Mutations in a minibinder against a Micromonospora condensation domain-containing protein

Target, a condensation domain-containing protein from Micromonospora (possibly a single domain of it): MRYLEPPEVDLFLQDLRDGPSRRFRRVVVRYASDGISVDSLAAAQQRLIDDVPELADRVRRDQGGWRYEPCPVAPEVYVETHQIDIEDEAARTRLNLERDRPLDPVMGPLIRISVLRYRSGDAHLLLALHELAARMRSSRAVMRSLLAVATPVSPPAG

Starting binder: MSEVERELREILEELERFAKNGASSEEVSRLMERFQRVVEAYKGEFTYTMLELHAEIRVLFADLMQ

Predicted structure:
């Protein structure tokens, strides 16, 4: 566990002041036609947290300043299942609601993986990283790694 | 010290008392409503001190309401 550096403190304080702003989180959305393995995503999330422990943290204050500390509740993959087609306007509404759902650094954690499943078995995969976390790992690179394990494709021979 | 800064310090002190001594859910809710009114009524930029007070208050509310 470590203290926030001065630029991280500034970002954290401004995030709390500004409220539910997309400016303080990165959201990446991808489509998966063959469905998504939630167990594979959970395993991938754990490997990310093993590499960057702050992803599973929240921000708290002590006598030394603001610090990352473990969130009491481990991150889990959030799943919604809807009996609608991905083309329905209701599906776009659900996607936009999940895209806009805040990521609060006081509550933690700083990462959220969400799966929206649809009637035909296809899904949207969403990754949200708080800006504190996005400074440590590229959200697009993280999403690429998630897709690689959640929608397995046989590698080319040799 | 600005009026907003003074009000934020008072709210923080009361939250610290709630954390130490306990408080009813209604007392916590009333203080939350006061906090929200203070923050929403101020139109200017927060100073660094106000930002820190705001963040400390948010942390204490998060802990009390879990």
């Amino acid at each position: 566990m470590r203290y926030l550096e001065p630029p991280e403190v500034d970002l954290f304080l401004q995030d709390l002041r500004d409220g539910p702003s997309r400016r303080f989180r990165r959201v990446v959305v991808r489509y998966a036609s063959d469905g998504i393995s939630v167990d594979s995503l959970a395993a991938a999330q754990q490997r990310l947290i093993d590499d960057v422990p702050e992803l599973a943290d929240r921000v708290r204050r002590d006598q030394g300043g603001w610090r990352y500390e473990p969130c009491p509740v481990a991150p889990e993959v959030y799943v919604e299942t809807h009996q609608i087609d991905i083309e329905d306007e209701a599906a776009r509404t659900r996607l936009n609601l999940e895209r806009d759902r805040p990521l609060d650094p006081v509550m933690g954690p700083l990462i959220r993986i969400s799966v929206l499943r649809y009637r035909s078995g296809d899904a949207h995969l969403l990754l949200a990283l708080h800006e504190l976390a996005a400074r440590m790992r590229s959200s697009r690179a993280v999403m690429r790694s998630l897709l690689a394990v959640a929608t397995p494709v046989s590698p080319p021979a040799g | 010290m600005s009026e907003v800064e003074r009000e934020l310090r008072e709210i923080l002190e009361e939250l610290e008392r709630f954390a130490k001594n306990g408080a009813s859910s209604e007392e916590v809710s009333r203080l939350m409503e006061r906090f929200q009114r203070v923050v929403e009524a101020y139109k200017g930029e927060f100073t660094y001190t106000m930002l820190e007070l705001h963040a400390e208050i948010r942390v204490l509310f998060a802990d009390l309401m879990q």

All structures and binding outcomes described here were computed, and none should be taken as an experimental measurement.

1. V59Q made the starting design, the first baseline, a far poorer predicted binder. On binder helix 3, V59 had packed against target R60, W66 and V106. Glutamine kept the R60 contact and hydrogen-bonded to the backbone of target R61, but lost W66 and V106. The new polar bond probably could not make up for the nonpolar packing, and valine stayed.

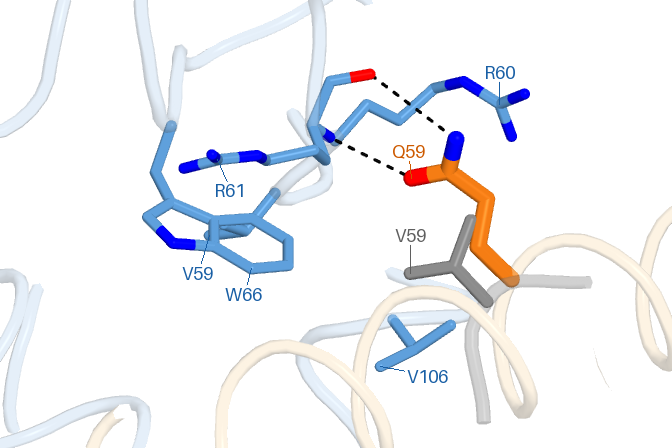
Binder V59Q with target V59, R60, R61, W66 and V106, showing the old side chain in gray, the new one in orange and target residues in blue. Dashes in these pictures mark polar contacts in a single prediction; the text goes by what most predictions agree on, which may be fewer bonds.

2. V59W also gave a far poorer predicted binder than the baseline. The variant could not be placed reliably on the target, so there were no new contacts to interpret. Tryptophan is hydrophobic but much larger than valine, and it may not have fitted among target R60, W66 and V106.

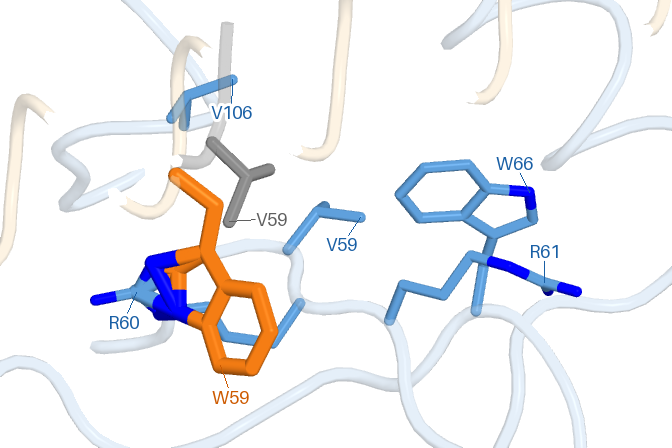
Binder V59W beside target V59, R60, R61, W66 and V106.

3. R58H, on helix 3, produced a better predicted binder. Arginine had packed against target L16, hydrogen-bonded to its backbone and formed a salt bridge with target D104, whereas histidine only grazed target L16 and V106. Elsewhere, binder A55 gained contact with target F12, and binder F46 parted from target R17. These contacts did not readily explain the improvement. The variant became the baseline.

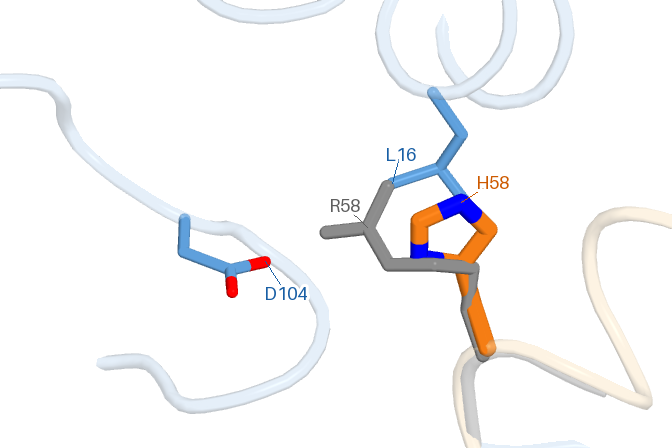
Binder R58H with target L16 and D104.

4. With A55I, the design was a much poorer predicted binder, and alanine was retained. A55, on helix 3, had rested against the aromatic rings of target F12 and W66, but no dependable complex emerged with isoleucine. A likely reading is that the helix lay close enough to these rings to admit a methyl group and little more.

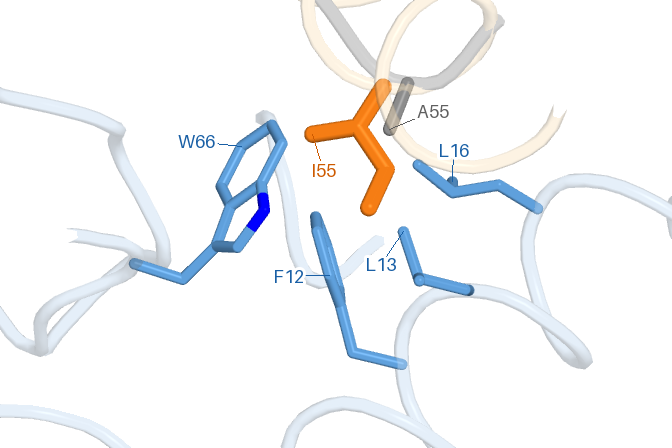
Binder A55I, overlaid on the baseline pose, with target F12, L13, L16 and W66.

5. L51V/E52I/E56K/Q66R was a far poorer predicted binder and was dropped. In the baseline, binder L51 packed against target L13 and R17, binder E52 and E56 formed salt bridges with target R61, and the binder's terminal Q66 brushed target M107. The variant had no trustworthy placement. Shortening the leucine or replacing the acids beside a positive arginine could each have hurt, but their effects were not separated here.

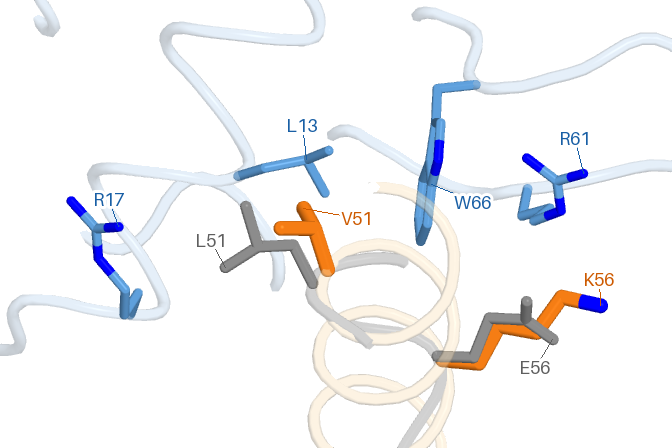
Binder L51V and E56K, overlaid on the baseline pose, with target L13, R17, R61 and W66.

6. L51V/E56I/D63E/Q66M likewise yielded a far poorer predicted binder. Binder V51 still met target L13 and R17, and binder E63 kept the salt bridge to target R60. Binder I56 lay against target R61 and W66 without the former charge pairing, while M66 made no lasting contact. Packing was also lost between binder A55 and target F12, and between binder V59 and target R60. No single mutation could be blamed, and none was kept.

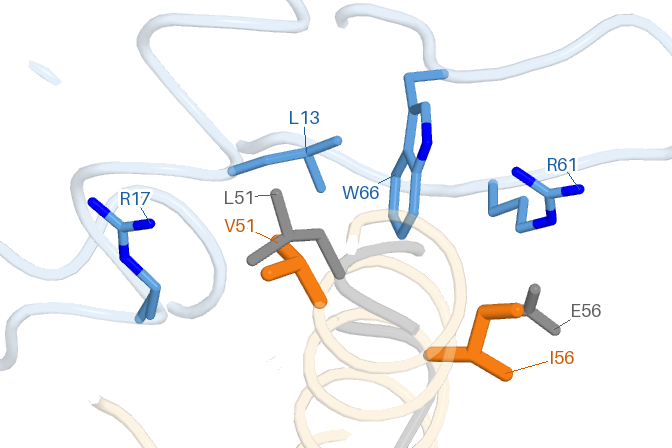
Binder E56I and L51V with target L13, R17, R61 and W66.

7. V59E resulted in a much poorer predicted binder, leaving the baseline unchanged. Glutamate formed a salt bridge with target R60 and a hydrogen bond to the backbone of target R61. However, both it and binder E56 lost their packing on target W66, although binder E52 gained a hydrogen bond there. As with glutamine, added polar bonds apparently did not replace a compact nonpolar group beside the tryptophan.

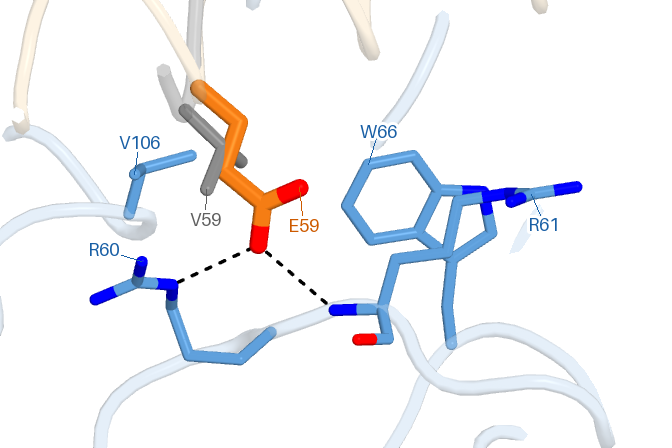
Binder V59E among target R60, R61, W66 and V106.

8. H54N, on helix 3, made a better predicted binder. Histidine had packed against target L16, and asparagine instead hydrogen-bonded to that residue's backbone. Target R17 also gained a hydrogen bond with the backbone of binder Y42 and renewed its contact with binder F46. The short amide may have let this region settle more closely against the target helix. N54 joined H58 in the baseline.

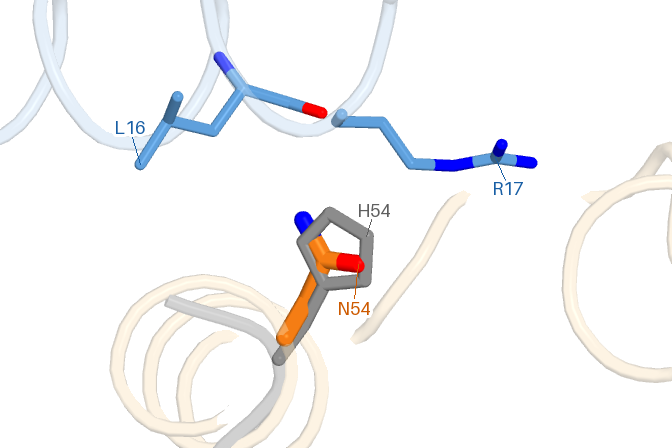
Binder H54N with target L16 and R17.

9. The loop mutation F46Q gave a poorer predicted binder and was not kept. Glutamine still lay against target R17, as phenylalanine had, but the bond between R17 and the binder's Y42 backbone disappeared. Arginine offers a stretch of methylene groups and a flat face as well as a charge, and a nonpolar side chain may have covered these better.

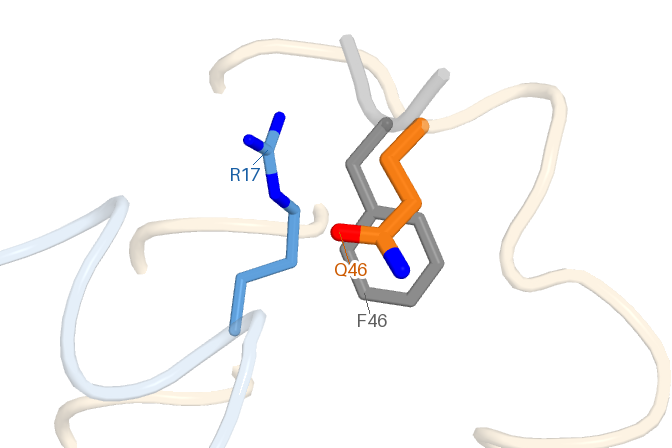
Binder F46Q beside target R17.

10. F46M left predicted binding about the same. Methionine took over the packing against target R17, with no contact changes elsewhere. Taken with the glutamine result, this suggested that nonpolar character mattered more here than an aromatic ring. The baseline kept F46.

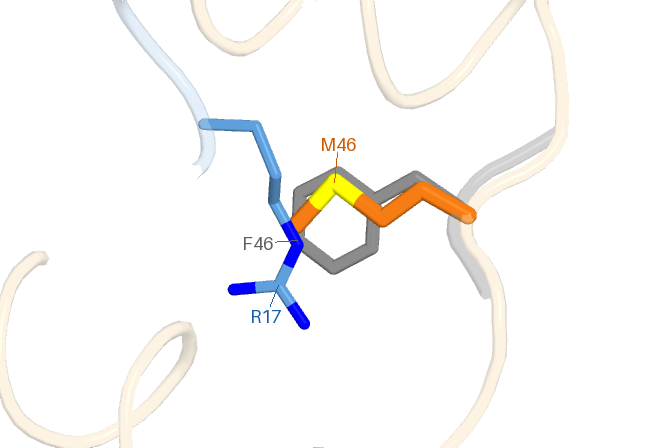
Binder F46M beside target R17.

11. M50Q was a comparable predicted binder to the baseline. Although position 50 lay on helix 3, neither methionine nor glutamine made sustained contact with the target, which probably explained why the change in polarity mattered so little. M50 was retained.

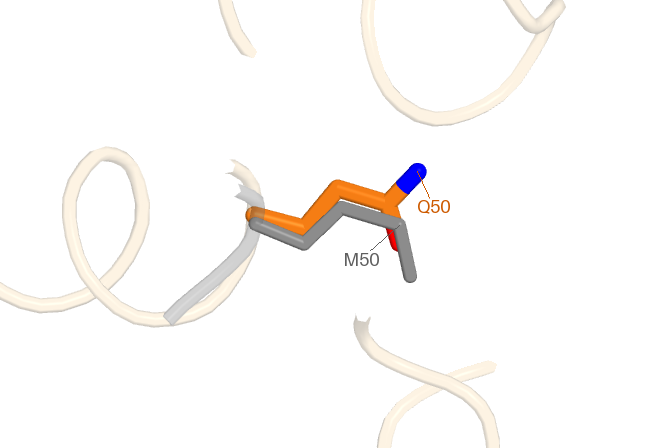
Binder M50Q, with no target residue near enough to be drawn.

12. H58Y made no appreciable difference to predicted binding. Histidine packed against target L16 in this baseline, while tyrosine also reached target D104 and V106 and hydrogen-bonded to D104. Binder E52 gained contact with target L13, but the binder's Y42 backbone lost its bond to target R17. As with arginine at this position, reaching D104 brought no evident net benefit, and H58 stayed.

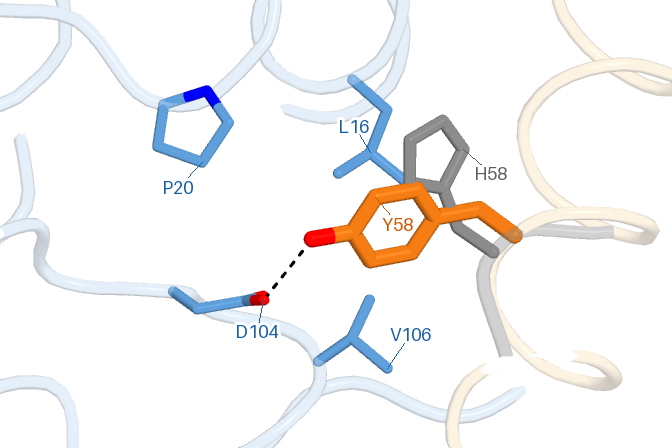
Binder H58Y with target L16, P20, D104 and V106.

13. L51V alone made a far poorer predicted binder. Leucine, on helix 3, had spanned target L13 and R17, and with valine no reliable bound arrangement was found. Valine is shorter and less favorable in helices, so reach or helix stability may have suffered. This mutation could have contributed to the outcomes of variants 5 and 6, although those had an earlier baseline. Leucine remained.

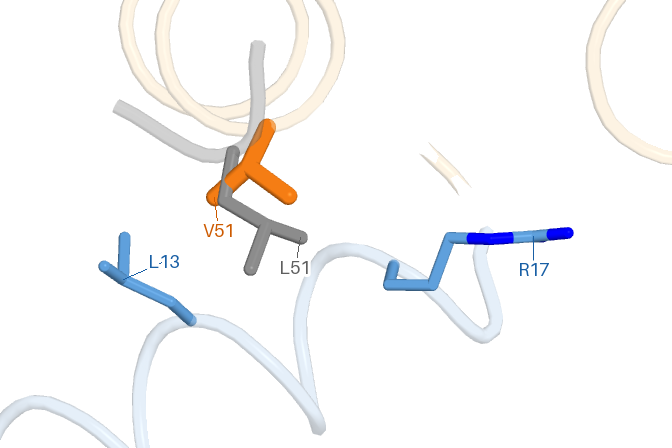
Binder L51V, overlaid on the baseline pose, with target L13 and R17.

14. N54Q was a poorer predicted binder than the baseline. Both amides hydrogen-bonded to the backbone of target L16, so the contacts did not account for the difference. Glutamine's extra methylene may have made the same bond more costly to hold in place. Asparagine was kept.

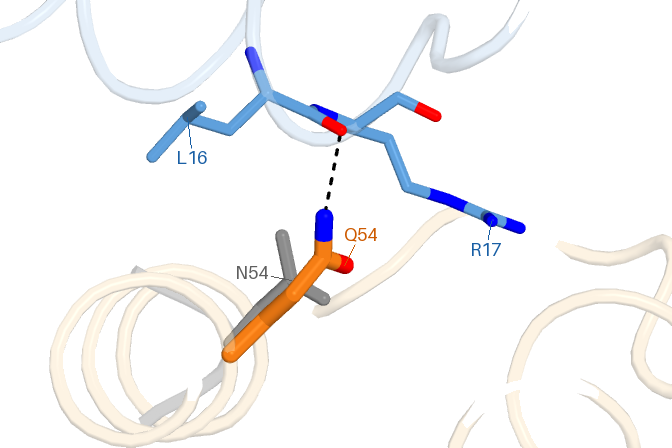
Binder N54Q with target L16 and R17.

15. E13A/L15A/M32R/E56N gave a better predicted binder. Binder positions 13 and 15 on helix 1 and 32 on helix 2 had no persistent target contact before or after. On helix 3, N56 kept the packing against target W66 but gave up glutamate's packing and salt bridge with target R61. Target R17 gained contact with binder K43 and lost its bond to the binder's Y42 backbone. The gain could have arisen at the interface or within the binder's fold, and all four mutations entered the baseline together.

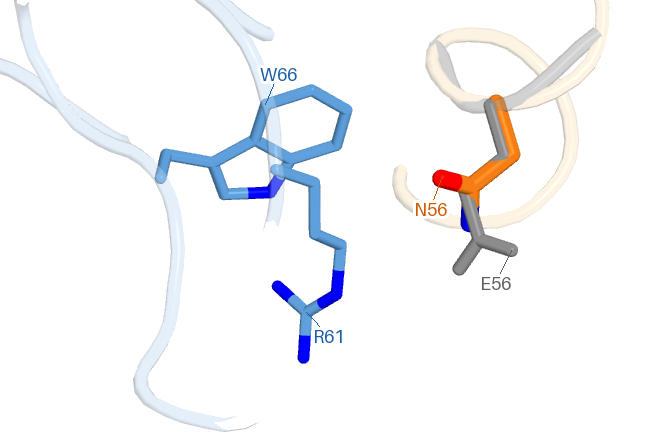
Binder E56N with target R61 and W66.

16. K43E/Y48F/E52Q/A55Y produced a much poorer predicted binder, whose position on the target was uncertain. In the baseline, binder K43, Y48 and A55 had packed against target R17, L13 and W66, respectively, and binder E52 had paired with target R61. Crowding by tyrosine at position 55 would agree with the A55I result, but the other mutations could also have contributed. The baseline stood.

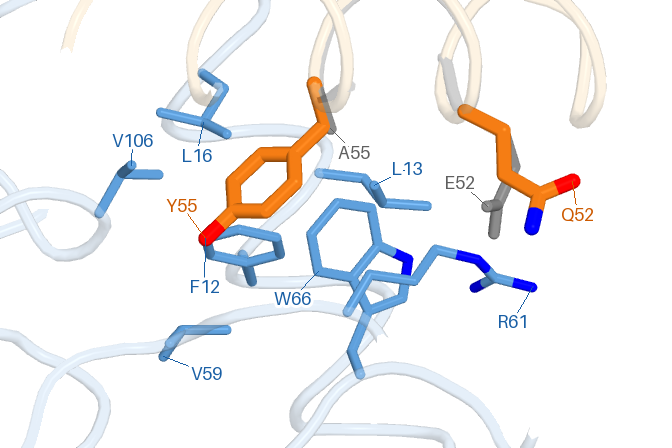
Binder A55Y and E52Q, overlaid on the baseline pose, with target residues including F12, L13, R61 and W66.

17. With F46E/Y48S/E52R/N54E, the design became a far poorer predicted binder, and no credible complex was obtained. The mutations removed aromatic side chains that had met target R17 and L13, reversed the charge facing target R61, and replaced the amide bonded to the backbone of target L16 with an acid. Each was a plausible cost, but none was isolated or carried forward.

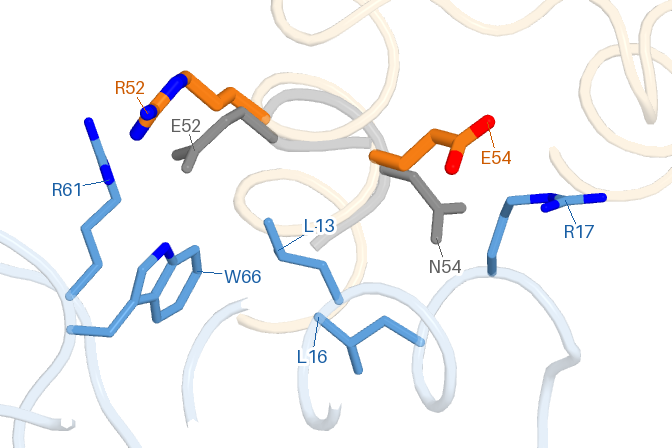
Binder E52R and N54E, overlaid on the baseline pose, with target L13, L16, R17, R61 and W66.

18. A55I, now in the baseline containing N54 and N56, again gave a far poorer predicted binder. Alanine had packed against target W66, and the isoleucine variant could not be positioned with confidence. The changes on either side had apparently made no room for a larger residue, so A55 stayed.

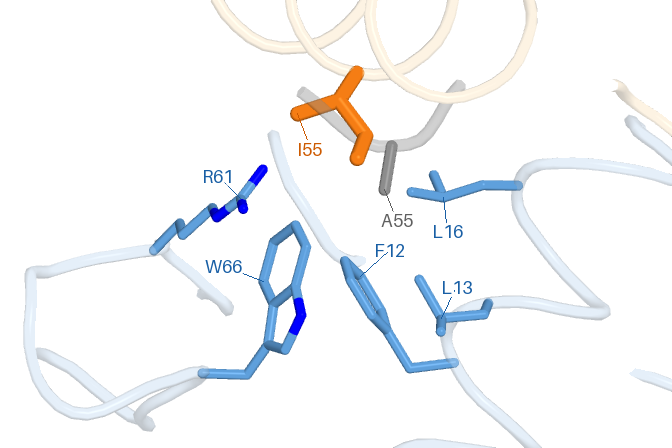
Binder A55I, overlaid on the baseline pose, with target F12, L13, L16, R61 and W66.

The best design was variant 15, which carried E13A/L15A/M32R/H54N/E56N/R58H relative to the start. It was a far better predicted binder than the starting design, and its interface was modelled with confidence.

Final binder: MSEVERELREILAEAERFAKNGASSEEVSRLRERFQRVVEAYKGEFTYTMLELNANIHVLFADLMQ

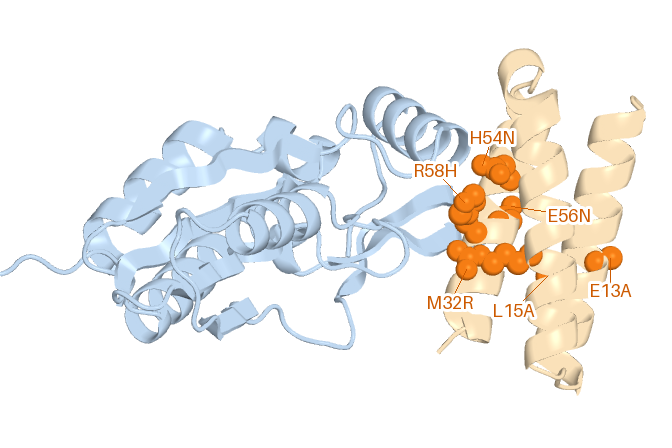
The whole final complex, with the target in pale blue, the binder in pale orange and side chains that differ from the start as orange spheres.

The predictions favored an interface carried by binder helix 3, with closely fitted nonpolar side chains: leucine at 51 across target L13 and R17, alanine at 55 against target W66, and valine at 59 among target R60, W66 and V106. Beside target L16, they preferred a short amide, asparagine, at binder position 54, and histidine or tyrosine at 58. In the binder loop, phenylalanine or methionine at 46 suited target R17.

The favored design also kept salt bridges from binder E52 and D63 to target R61 and R60, respectively. Binder K43, Y48, N56 and A62 packed against target R17, L13, W66 and M107, in that order, although none of these supporting positions was tested alone. The predictions argued against bulk at binder position 55, a polar or very large residue at 59, shortening 51 to valine, and glutamine at 46 or 54. Extra hydrogen bonds or salt bridges were not favored when they came at the expense of well-fitted nonpolar packing.